# Engineering an antibody interface with CcdA

The target is the bacterial cytochrome c biogenesis protein CcdA.

Target sequence: MKDAIIVFVTTASKKEAQNIAKILLQEKLAACAQILPQMESFYMWQGKIQRDKEFLMLIKSRKKLFLKLEKTIQKHHAYETPQIVALPFAKASDSYLKWMTSCLASK

Starting antibody Fv, numbered sequentially along each chain: VH: QVQLVQSGAEVKKPGASVKVSCKASGYTSTNYSIHWVRQAPGQGLEWMGTIKFSIGITNYAQKFQGRVSMTRDTSTSTVYMELSSLRYEDTAVYYCARTDRDRHGPPPSGGGLGLAYWGQGTLVTVSS VL: QSVLTQPASVSGSPGQSITISCTGTSSDVIDFDFLSWYQQHPGKAPKLMIYEVSKRASGVSSRFSGSKSGNTASLTISGLQAEDEADYYCFSWAFSNRSVFGGGTKLTVL

Predicted starting complex, target first:
């Protein structure tokens, strides 16, 4: 596998992240979906600093699945414009990449 | 000031379709969701579905799957709800509603998904 | 499938406090962290009172407060006034980007 990616997704609740994780695994759009503990997010909106409590998902997938993965997340996500950001693997162990290939849809 | 203005009352026969419009004004972002909620005479509020305005993705309540269609026109900031194969029990006031603020990545919960802005309602009467 | 259950009616006298409950039948489908409350007077559109369980909407009196415990959310109205007489609905995000209203509670001010 040469096109492995890690995808960052932000959700408003842990239960939302768990539901999205289950769907992605069931559809073989992710090999793994990790949900980190609650974080604080700071951002500007209408000239005011906002402070929200959110959850970050780390999703292991591949580039050729990204468009379908993105659409599936947006379908099940409460946010209008959720964070869905992919980074390529720079390096990974051969055994880990082989395992990911076995978990993911071929097309 | 955010405003949602709906199309006027309609009278339809059983088996027909109705298309209700909801025009948004008073803000500059397209990153919001519009929810459709109906209320039959003397009854409670019933959620029908939602559309993400910027990307057109829809989610419908199971009860309406196959009979409801939600679309948007980005050039006029207007959302449409079409309900087909109308029955007498579809007689109701139809509301559009949206959240308080636009959603962005990686924050936000856009008003915590609370429906802060409501249209005035559109009465749809299904009668022979 | 998720159901939000509210009492059909509650009543109180001016100046008293009352609580309206909203109970989910399954936490696997309902996300109570995004529960909101709406007030509706006859012939008018609903008005958002509380969002994210306990946050007051803009312009809503501090007499209105929200909380949750387990699968039950509560709207509390203190210092009850005649204009508080209305129907009250809870509303929650159901997973898969779906939502559901409770059946509604008629509040009568005696």
């Amino acid at each position: 596998m040469k096109d492995a990616i890690i995808v960052f997704v932000t959700t408003a609740s842990k239960k939302e992240a768990q539901n999205i994780a289950k769907i992605l695994l069931q559809e073989k759009l992710a090999a793994c979906a990790q949900i980190l503990p609650q974080m604080e997010s700071f951002y500007m909106w209408q000239g005011k600093i906002q402070r929200d409590k959110e959850f970050l998902m780390l999703i292991k997938s591949r580039k050729k699945l990204f468009l379908k993965l993105e659409k599936t997340i947006q379908k099940h996500h409460a946010y209008e414009t959720p964070q869905i950001v992919a980074l390529p693997f720079a390096k990974a162990s051969d055994s880990y990449l082989k395992w990911m290939t076995s978990c993911l849809a071929s097309k | 000031q955010v405003q949602l203005v709906q199309s006027g009352a309609e009278v339809k026969k059983p088996g027909a379709s109705v298309k209700v419009s909801c025009k948004a004004s008073g803000y500059t972002s397209t990153n919001y969701s519009i929810h459709w909620v109906r209320q039959a005479p003397g009854q409670g509020l019933e959620w029908m579905g939602t559309i993400k305005f910027s990307i057109g993705i829809t989610n419908y309540a199971q009860k309406f799957q196959g009979r409801v269609s939600m679309t948007r026109d980005t050039s006029t900031s207007t959302v449409y709800m079409e309900l087909s194969s109308l029955r007498y029990e579809d007689t109701a006031v139809y509301y559009c509603a949206r959240t308080d603020r636009d959603r962005h990545g990686p924050p936000p919960s856009g008003g915590g998904l609370g429906l802060a802005y409501w249209g005035q309602g559109t009465l749809v009467t299904v009668s022979s | 499938q998720s159901v939000l259950t509210q009492p059909a009616s509650v009543s109180g006298s001016p100046g008293q406090s009352i609580t309206i409950s909203c109970t989910g039948t399954s936490s696997d489908v309902i996300d109570f962290d995004f529960l909101s409350w709406y007030q509706q007077h006859p012939g008018k559109a609903p008005k958002l009172m509380i969002y994210e369980v306990s946050k007051r909407a803009s312009g809503v009196s501090s007499r209105f407060s929200g909380s949750k415990s387990g699968n039950t959310a509560s709207l509390t109205i203190s210092g009850l006034q005649a204009e508080d007489e209305a129907d009250y609905y809870c509303f929650s995000w159901a997973f898969s980007n779906r939502s559901v209203f409770g059946g509604g509670t008629k509040l009568t001010v005696l």

All structures and outcomes here are computed predictions, and none has been measured experimentally.

## CDR-H2, CDR-H3 and CDR-L3

The variant combining heavy-chain Lys52Gln and light-chain Ser96Thr looks, as modelled, like a far worse binder than the parent sequence. In the parent, CDR-H2 Lys52 hydrogen-bonds to the backbone of target Gln74, His77 and Tyr79 and rests against Glu80, while CDR-L3 Ser96 bonds to target His76. The variant has no reliable binding geometry. Neutral glutamine may be unable to replace an ammonium group that serves three carbonyls at once.

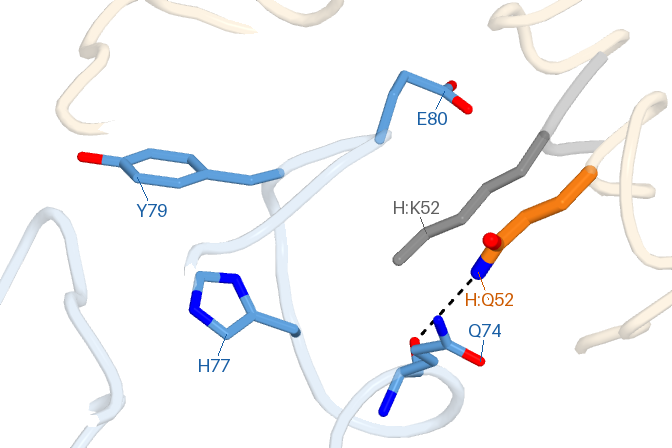
Heavy-chain Lys52Gln is shown with target Gln74, His77, Tyr79 and Glu80 (old side chain gray, new orange, target blue). Throughout, dashed lines are the polar contacts of just the one model drawn; the text counts only contacts that most of the models share.

After heavy-chain Asp102Thr and light-chain Ser96Arg, the antibody is predicted to bind much as before, and the parent sequence stays. CDR-H3 Asp102 only grazes target Trp45, so little is lost there. Arg96 gives up the hydrogen bond to target His76, but light-chain Asn97 gains one to the target His77 backbone, perhaps compensating.

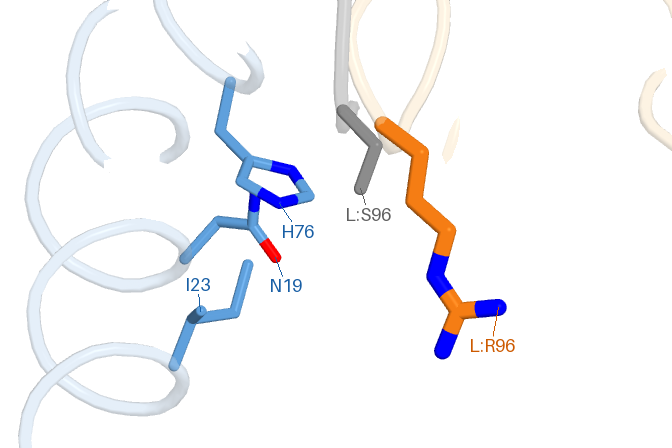
Light-chain Ser96Arg is shown with target Asn19, Ile23 and His76.

Given heavy-chain Lys52His and Asp102Leu, the variant is expected to fall far short of the parent sequence in binding. No dependable complex emerges. Since position 102 has already tolerated replacement, suspicion falls on the lost lysine: histidine is shorter, stiffer and usually uncharged.

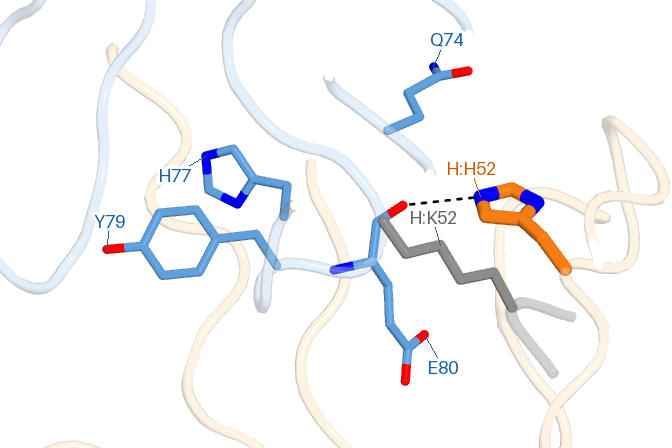
Heavy-chain Lys52His is shown with target Gln74, His77, Tyr79 and Glu80.

## Around target Glu80 and Thr81

The heavy-chain Asp102Arg and His104Trp variant is a keeper, predicted to bind better, and becomes the parent sequence. In CDR-H3, His104 merely brushes target Trp45, whereas the larger Trp104 lies against target Thr81. Arg102 makes no steady contact in this complex, although its positive charge may suit the surroundings of target Glu80. Either change could contribute.

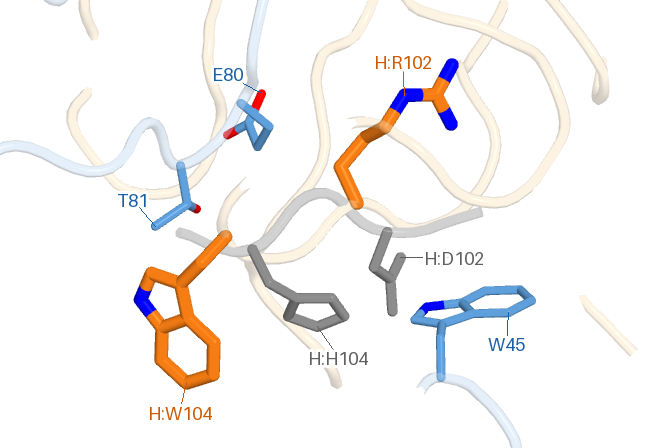
Heavy-chain His104Trp and Asp102Arg are shown with target Trp45, Glu80 and Thr81.

With heavy-chain Ser54Arg and light-chain Ser96Val, the antibody ranks below the parent sequence in predicted binding. Ser54 hydrogen-bonds to target Glu80, and Ser96 to target Asn19 and His76. In their place, Arg54 hardly reaches target Thr81, Val96 leans on target residues 75–77, and the antibody shifts position. The new packing apparently does not make up for the lost polar contacts.

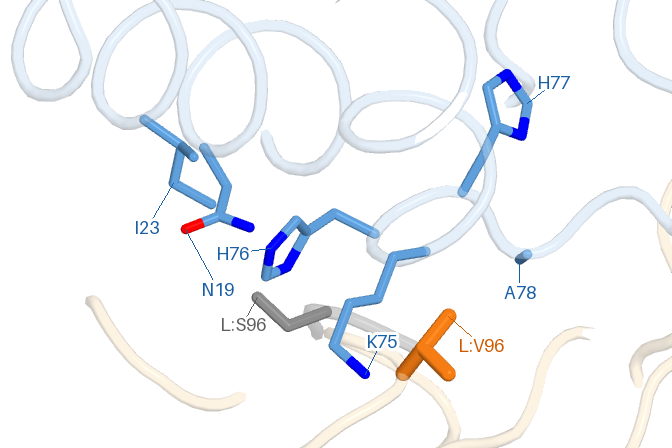
Light-chain Ser96Val is shown with target Asn19, Lys75, His76 and His77.

Following heavy-chain Thr99Arg and Arg103Pro, predicted binding is enhanced, and both changes carry forward. Thr99 has no steady partner, but Arg99 forms a salt bridge with target Glu80 and a hydrogen bond to the Ala78 backbone. Pro103 preserves packing against target Trp45 and may stiffen CDR-H3, whose backbone now bonds to that of target Thr81. Together these gains seem to outweigh the bonds to Glu80 that heavy-chain Ser33 and Ser54 lose.

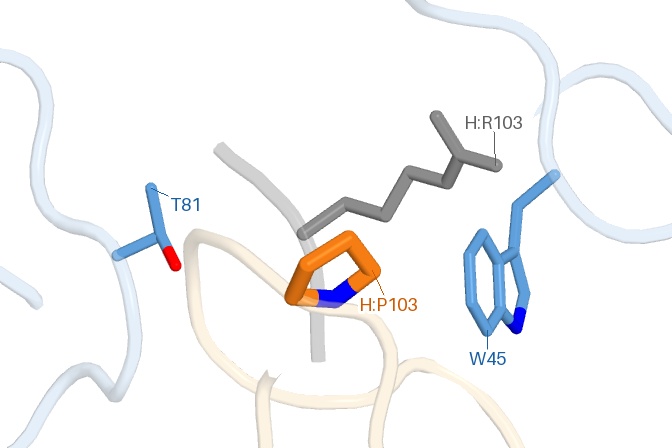
Heavy-chain Arg103Pro is shown with target Trp45 and Thr81.

## The CDR-H3 tip and the surrounding loops

The heavy-chain Ile55Val and Pro107Phe variant looks, as modelled, like neither a better nor a worse binder than the parent sequence, and is set aside. Shortening CDR-H2 Ile55 loosens its contact with target Gln74. Phe107 replaces an unengaged proline but only skims target Tyr43, so its ring adds little contact.

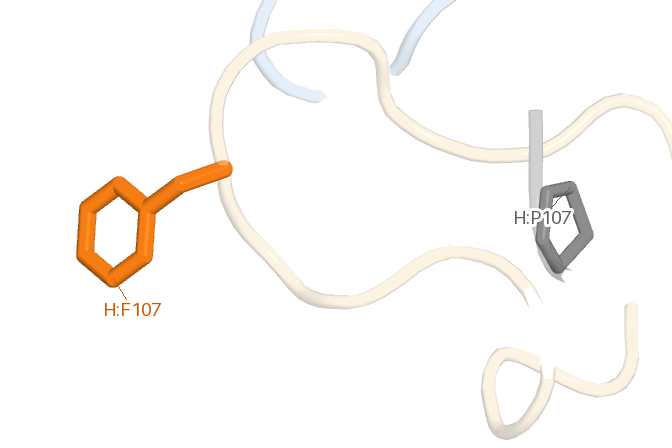
Heavy-chain Pro107Phe is shown with the parent laid onto the new pose and no target residue near enough to draw.

After heavy-chain Asn31Val and light-chain Phe95Gly, the antibody is expected to bind about as before, so neither change is kept. CDR-H1 loses a hydrogen bond to target Thr81, and CDR-L3 its packing against target Lys15 and Asn19. New contacts, including heavy-chain Ser109 against target Tyr43, may offset this.

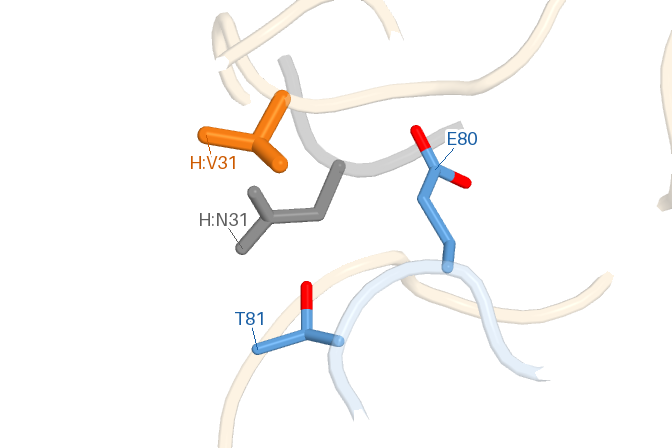
Heavy-chain Asn31Val is shown with target Glu80 and Thr81.

Given heavy-chain Ser33Tyr and light-chain Phe34Tyr, the variant is expected to bind far less well than the parent sequence. CDR-H1 Ser33 sits against target Glu80, and CDR-L1 Phe34 against target Ala12 and Ser13. Both replacements add bulk, suggesting crowding, but the variant cannot be placed reliably enough to confirm it.

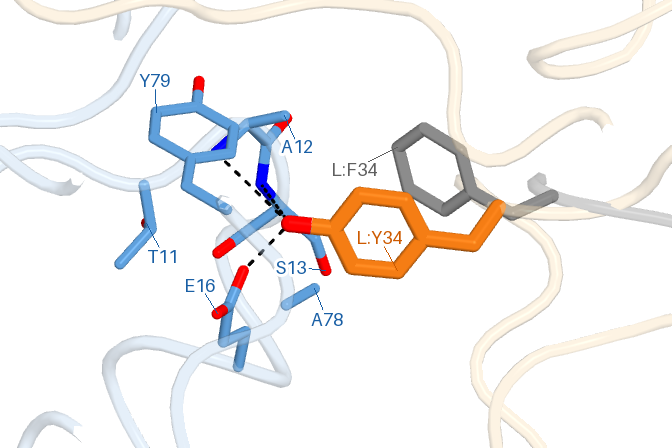
Light-chain Phe34Tyr is shown with target Ala12, Ser13, Glu16 and Ala78.

The variant with heavy-chain Pro106Ala and light-chain Val29Ile and Phe95Leu is one to keep: it is predicted to bind better and becomes the parent sequence. Leu95 retains packing against target Lys15 and Asn19, Ala106 loses the proline's glancing contacts, and position 29 remains unengaged. These local contacts do not explain the gain. The loops may settle differently, since heavy-chain Pro108 now meets target Tyr79, heavy-chain Ser109 hydrogen-bonds to target Tyr43, and the light-chain Ser27 backbone bonds to target Lys15.

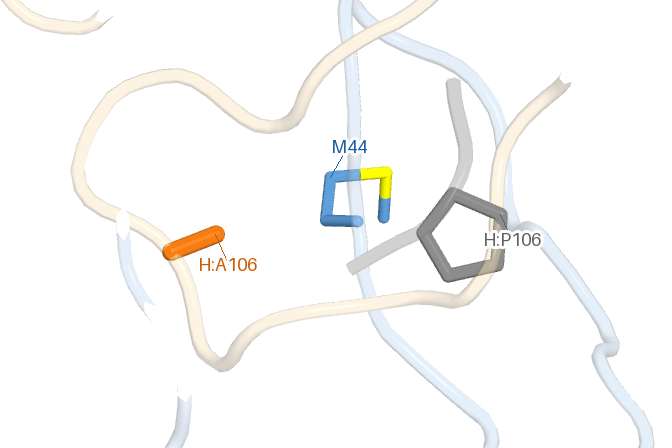
Heavy-chain Pro106Ala is shown with target Met44, the parent laid onto the new pose.

## Along target Gln74 to Glu80

With heavy-chain Ile55Pro, Asn59Pro and Arg99Leu, the antibody ranks far below the parent sequence in predicted binding. Its position on the target becomes uncertain. Leucine cannot form the salt bridge to target Glu80, and two prolines may distort CDR-H2 where it contacts target Gln74 and Lys75.

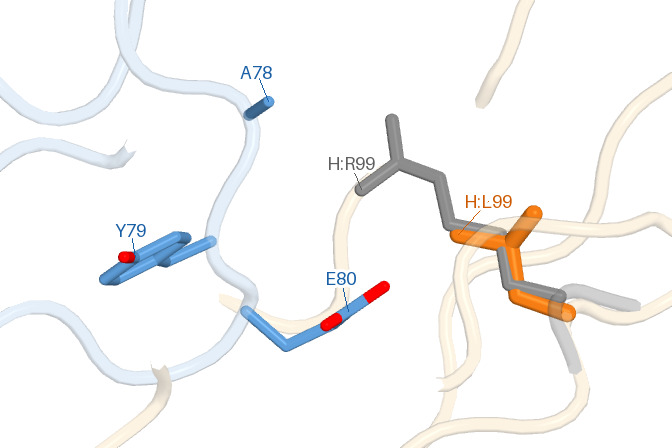
Heavy-chain Arg99Leu is shown with target Ala78, Tyr79 and Glu80, the variant laid onto the parent's pose.

Following heavy-chain Pro108Val and light-chain Leu95Ala and Asn97Tyr, predicted binding is sharply reduced. Val108 only grazes target Tyr79, and the short Ala95 leaves target Lys15 and Asn19. Position 97 moves from target His77 and Ala78 to Lys75 and His76, while light-chain Ser96 loses its hydrogen bonds. Because glycine was tolerated at 95, the other two changes are likelier causes.

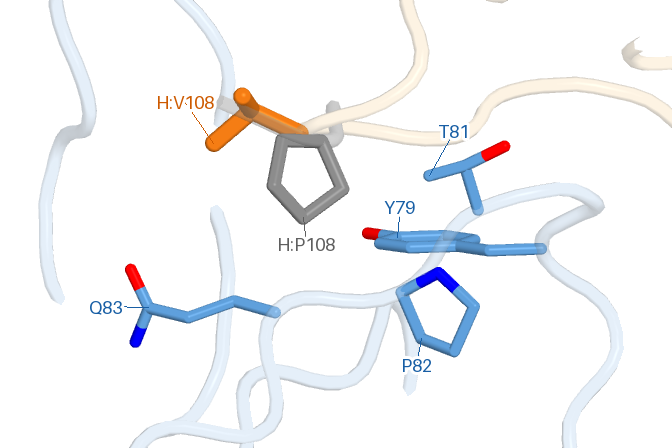
Heavy-chain Pro108Val is shown with target Tyr79, Thr81, Pro82 and Gln83.

The variant with heavy-chain Gly110Tyr and light-chain Asn97Ser looks, as modelled, like a worse binder than the parent sequence. Tyr110 adds packing against target Asp52 and Tyr79, but neighbouring Ser109 loses its bond to target Tyr43. Ser97 contacts target His76 and the His77 backbone while relinquishing Ala78. Added contacts may not repay the disturbance of existing ones.

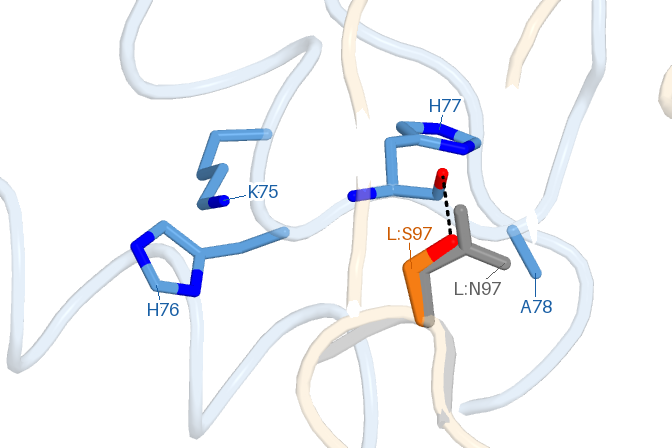
Light-chain Asn97Ser is shown with target Lys75, His76, His77 and Ala78.

## Target Ala78 and its flanking surfaces

After heavy-chain Arg99His and Arg102Asn and light-chain Asp31Glu, the antibody is predicted to bind far more loosely. In the parent sequence, both arginines now form salt bridges with target Glu80. His99 has no steady partner, and Asn102 turns to target Tyr43 and Trp45. Glu31 retains the hydrogen bond to target Ser13, so the lost charge pairing is the likeliest explanation.

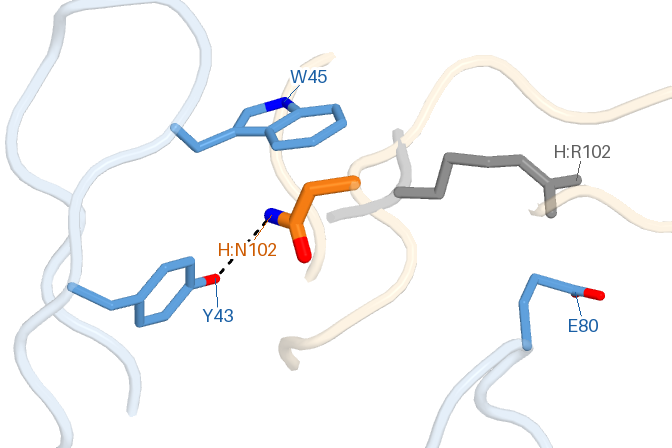
Heavy-chain Arg102Asn is shown with target Tyr43, Trp45 and Glu80.

Given heavy-chain Ile55Val and Pro107Phe in this newer background, the variant is expected to roughly equal the parent sequence in binding, and is not retained. Val55 again withdraws from target Gln74. Position 107 trades a faint contact with target Tyr43 for packing against Gln83, but heavy-chain Pro108 leaves target Tyr79, perhaps an even exchange.

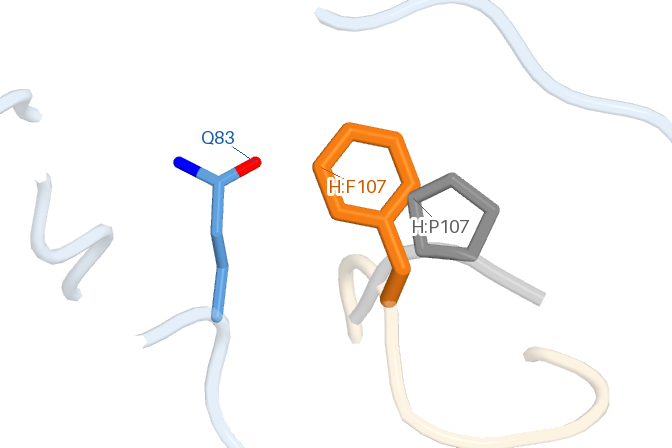
Heavy-chain Pro107Phe is shown with target Gln83.

The variant with heavy-chain Ile55Arg and light-chain Trp93His is one to drop, with far weaker predicted binding. Arg55 exchanges packing against target Gln74 for a salt bridge with Glu70. CDR-L3 Trp93 spans target Glu16 and Ala78, whereas the smaller histidine holds neither, and two light-chain backbone bonds to target Lys15 also disappear. The broad indole may help seat the light chain, although its effect is not isolated.

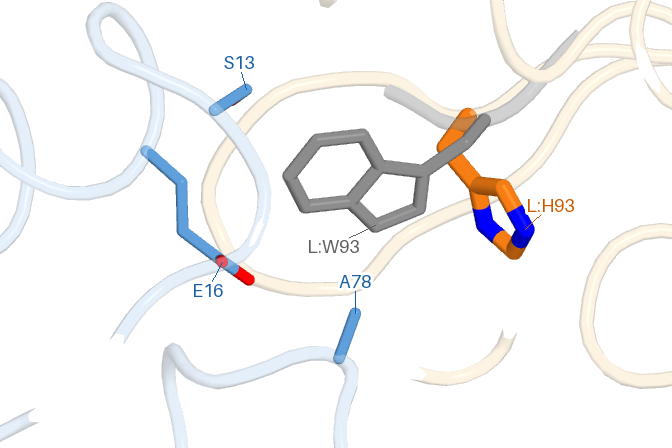
Light-chain Trp93His is shown with target Ser13, Glu16 and Ala78.

## The whole interface

The best design carries heavy-chain Thr99Arg, Asp102Arg, Arg103Pro, His104Trp and Pro106Ala, with light-chain Val29Ile and Phe95Leu. It is predicted to bind far better than the starting antibody, with moderate confidence in the modelled interface.

Final sequence: VH: QVQLVQSGAEVKKPGASVKVSCKASGYTSTNYSIHWVRQAPGQGLEWMGTIKFSIGITNYAQKFQGRVSMTRDTSTSTVYMELSSLRYEDTAVYYCARRDRRPWGAPPSGGGLGLAYWGQGTLVTVSS VL: QSVLTQPASVSGSPGQSITISCTGTSSDIIDFDFLSWYQQHPGKAPKLMIYEVSKRASGVSSRFSGSKSGNTASLTISGLQAEDEADYYCFSWALSNRSVFGGGTKLTVL

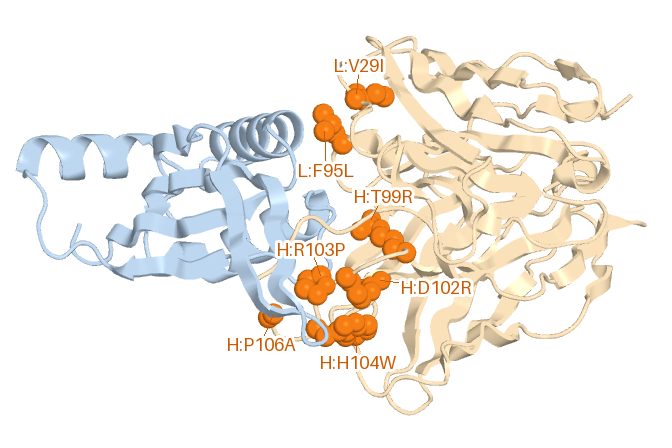
The final complex shows the target in pale blue, the antibody in pale orange and the changed side chains as orange spheres.

The predictions favor an antibody that grips target residues Gln74 to Glu80 with long, positive side chains: heavy-chain Lys52 for the backbone carbonyls, and heavy-chain Arg99 and Arg102 for Glu80. Around these, they favor heavy-chain Pro108 against target Tyr79, a large aromatic at light-chain 93, and compact polar residues at light-chain 96 and 97. Because the changes come in groups, each assignment is an inference.

Heavy-chain positions 31 and 107 and light-chain position 95 appear more permissive. The predictions argue against removing the central positive charges, putting prolines into CDR-H2, or jointly enlarging heavy-chain Ser33 and light-chain Phe34.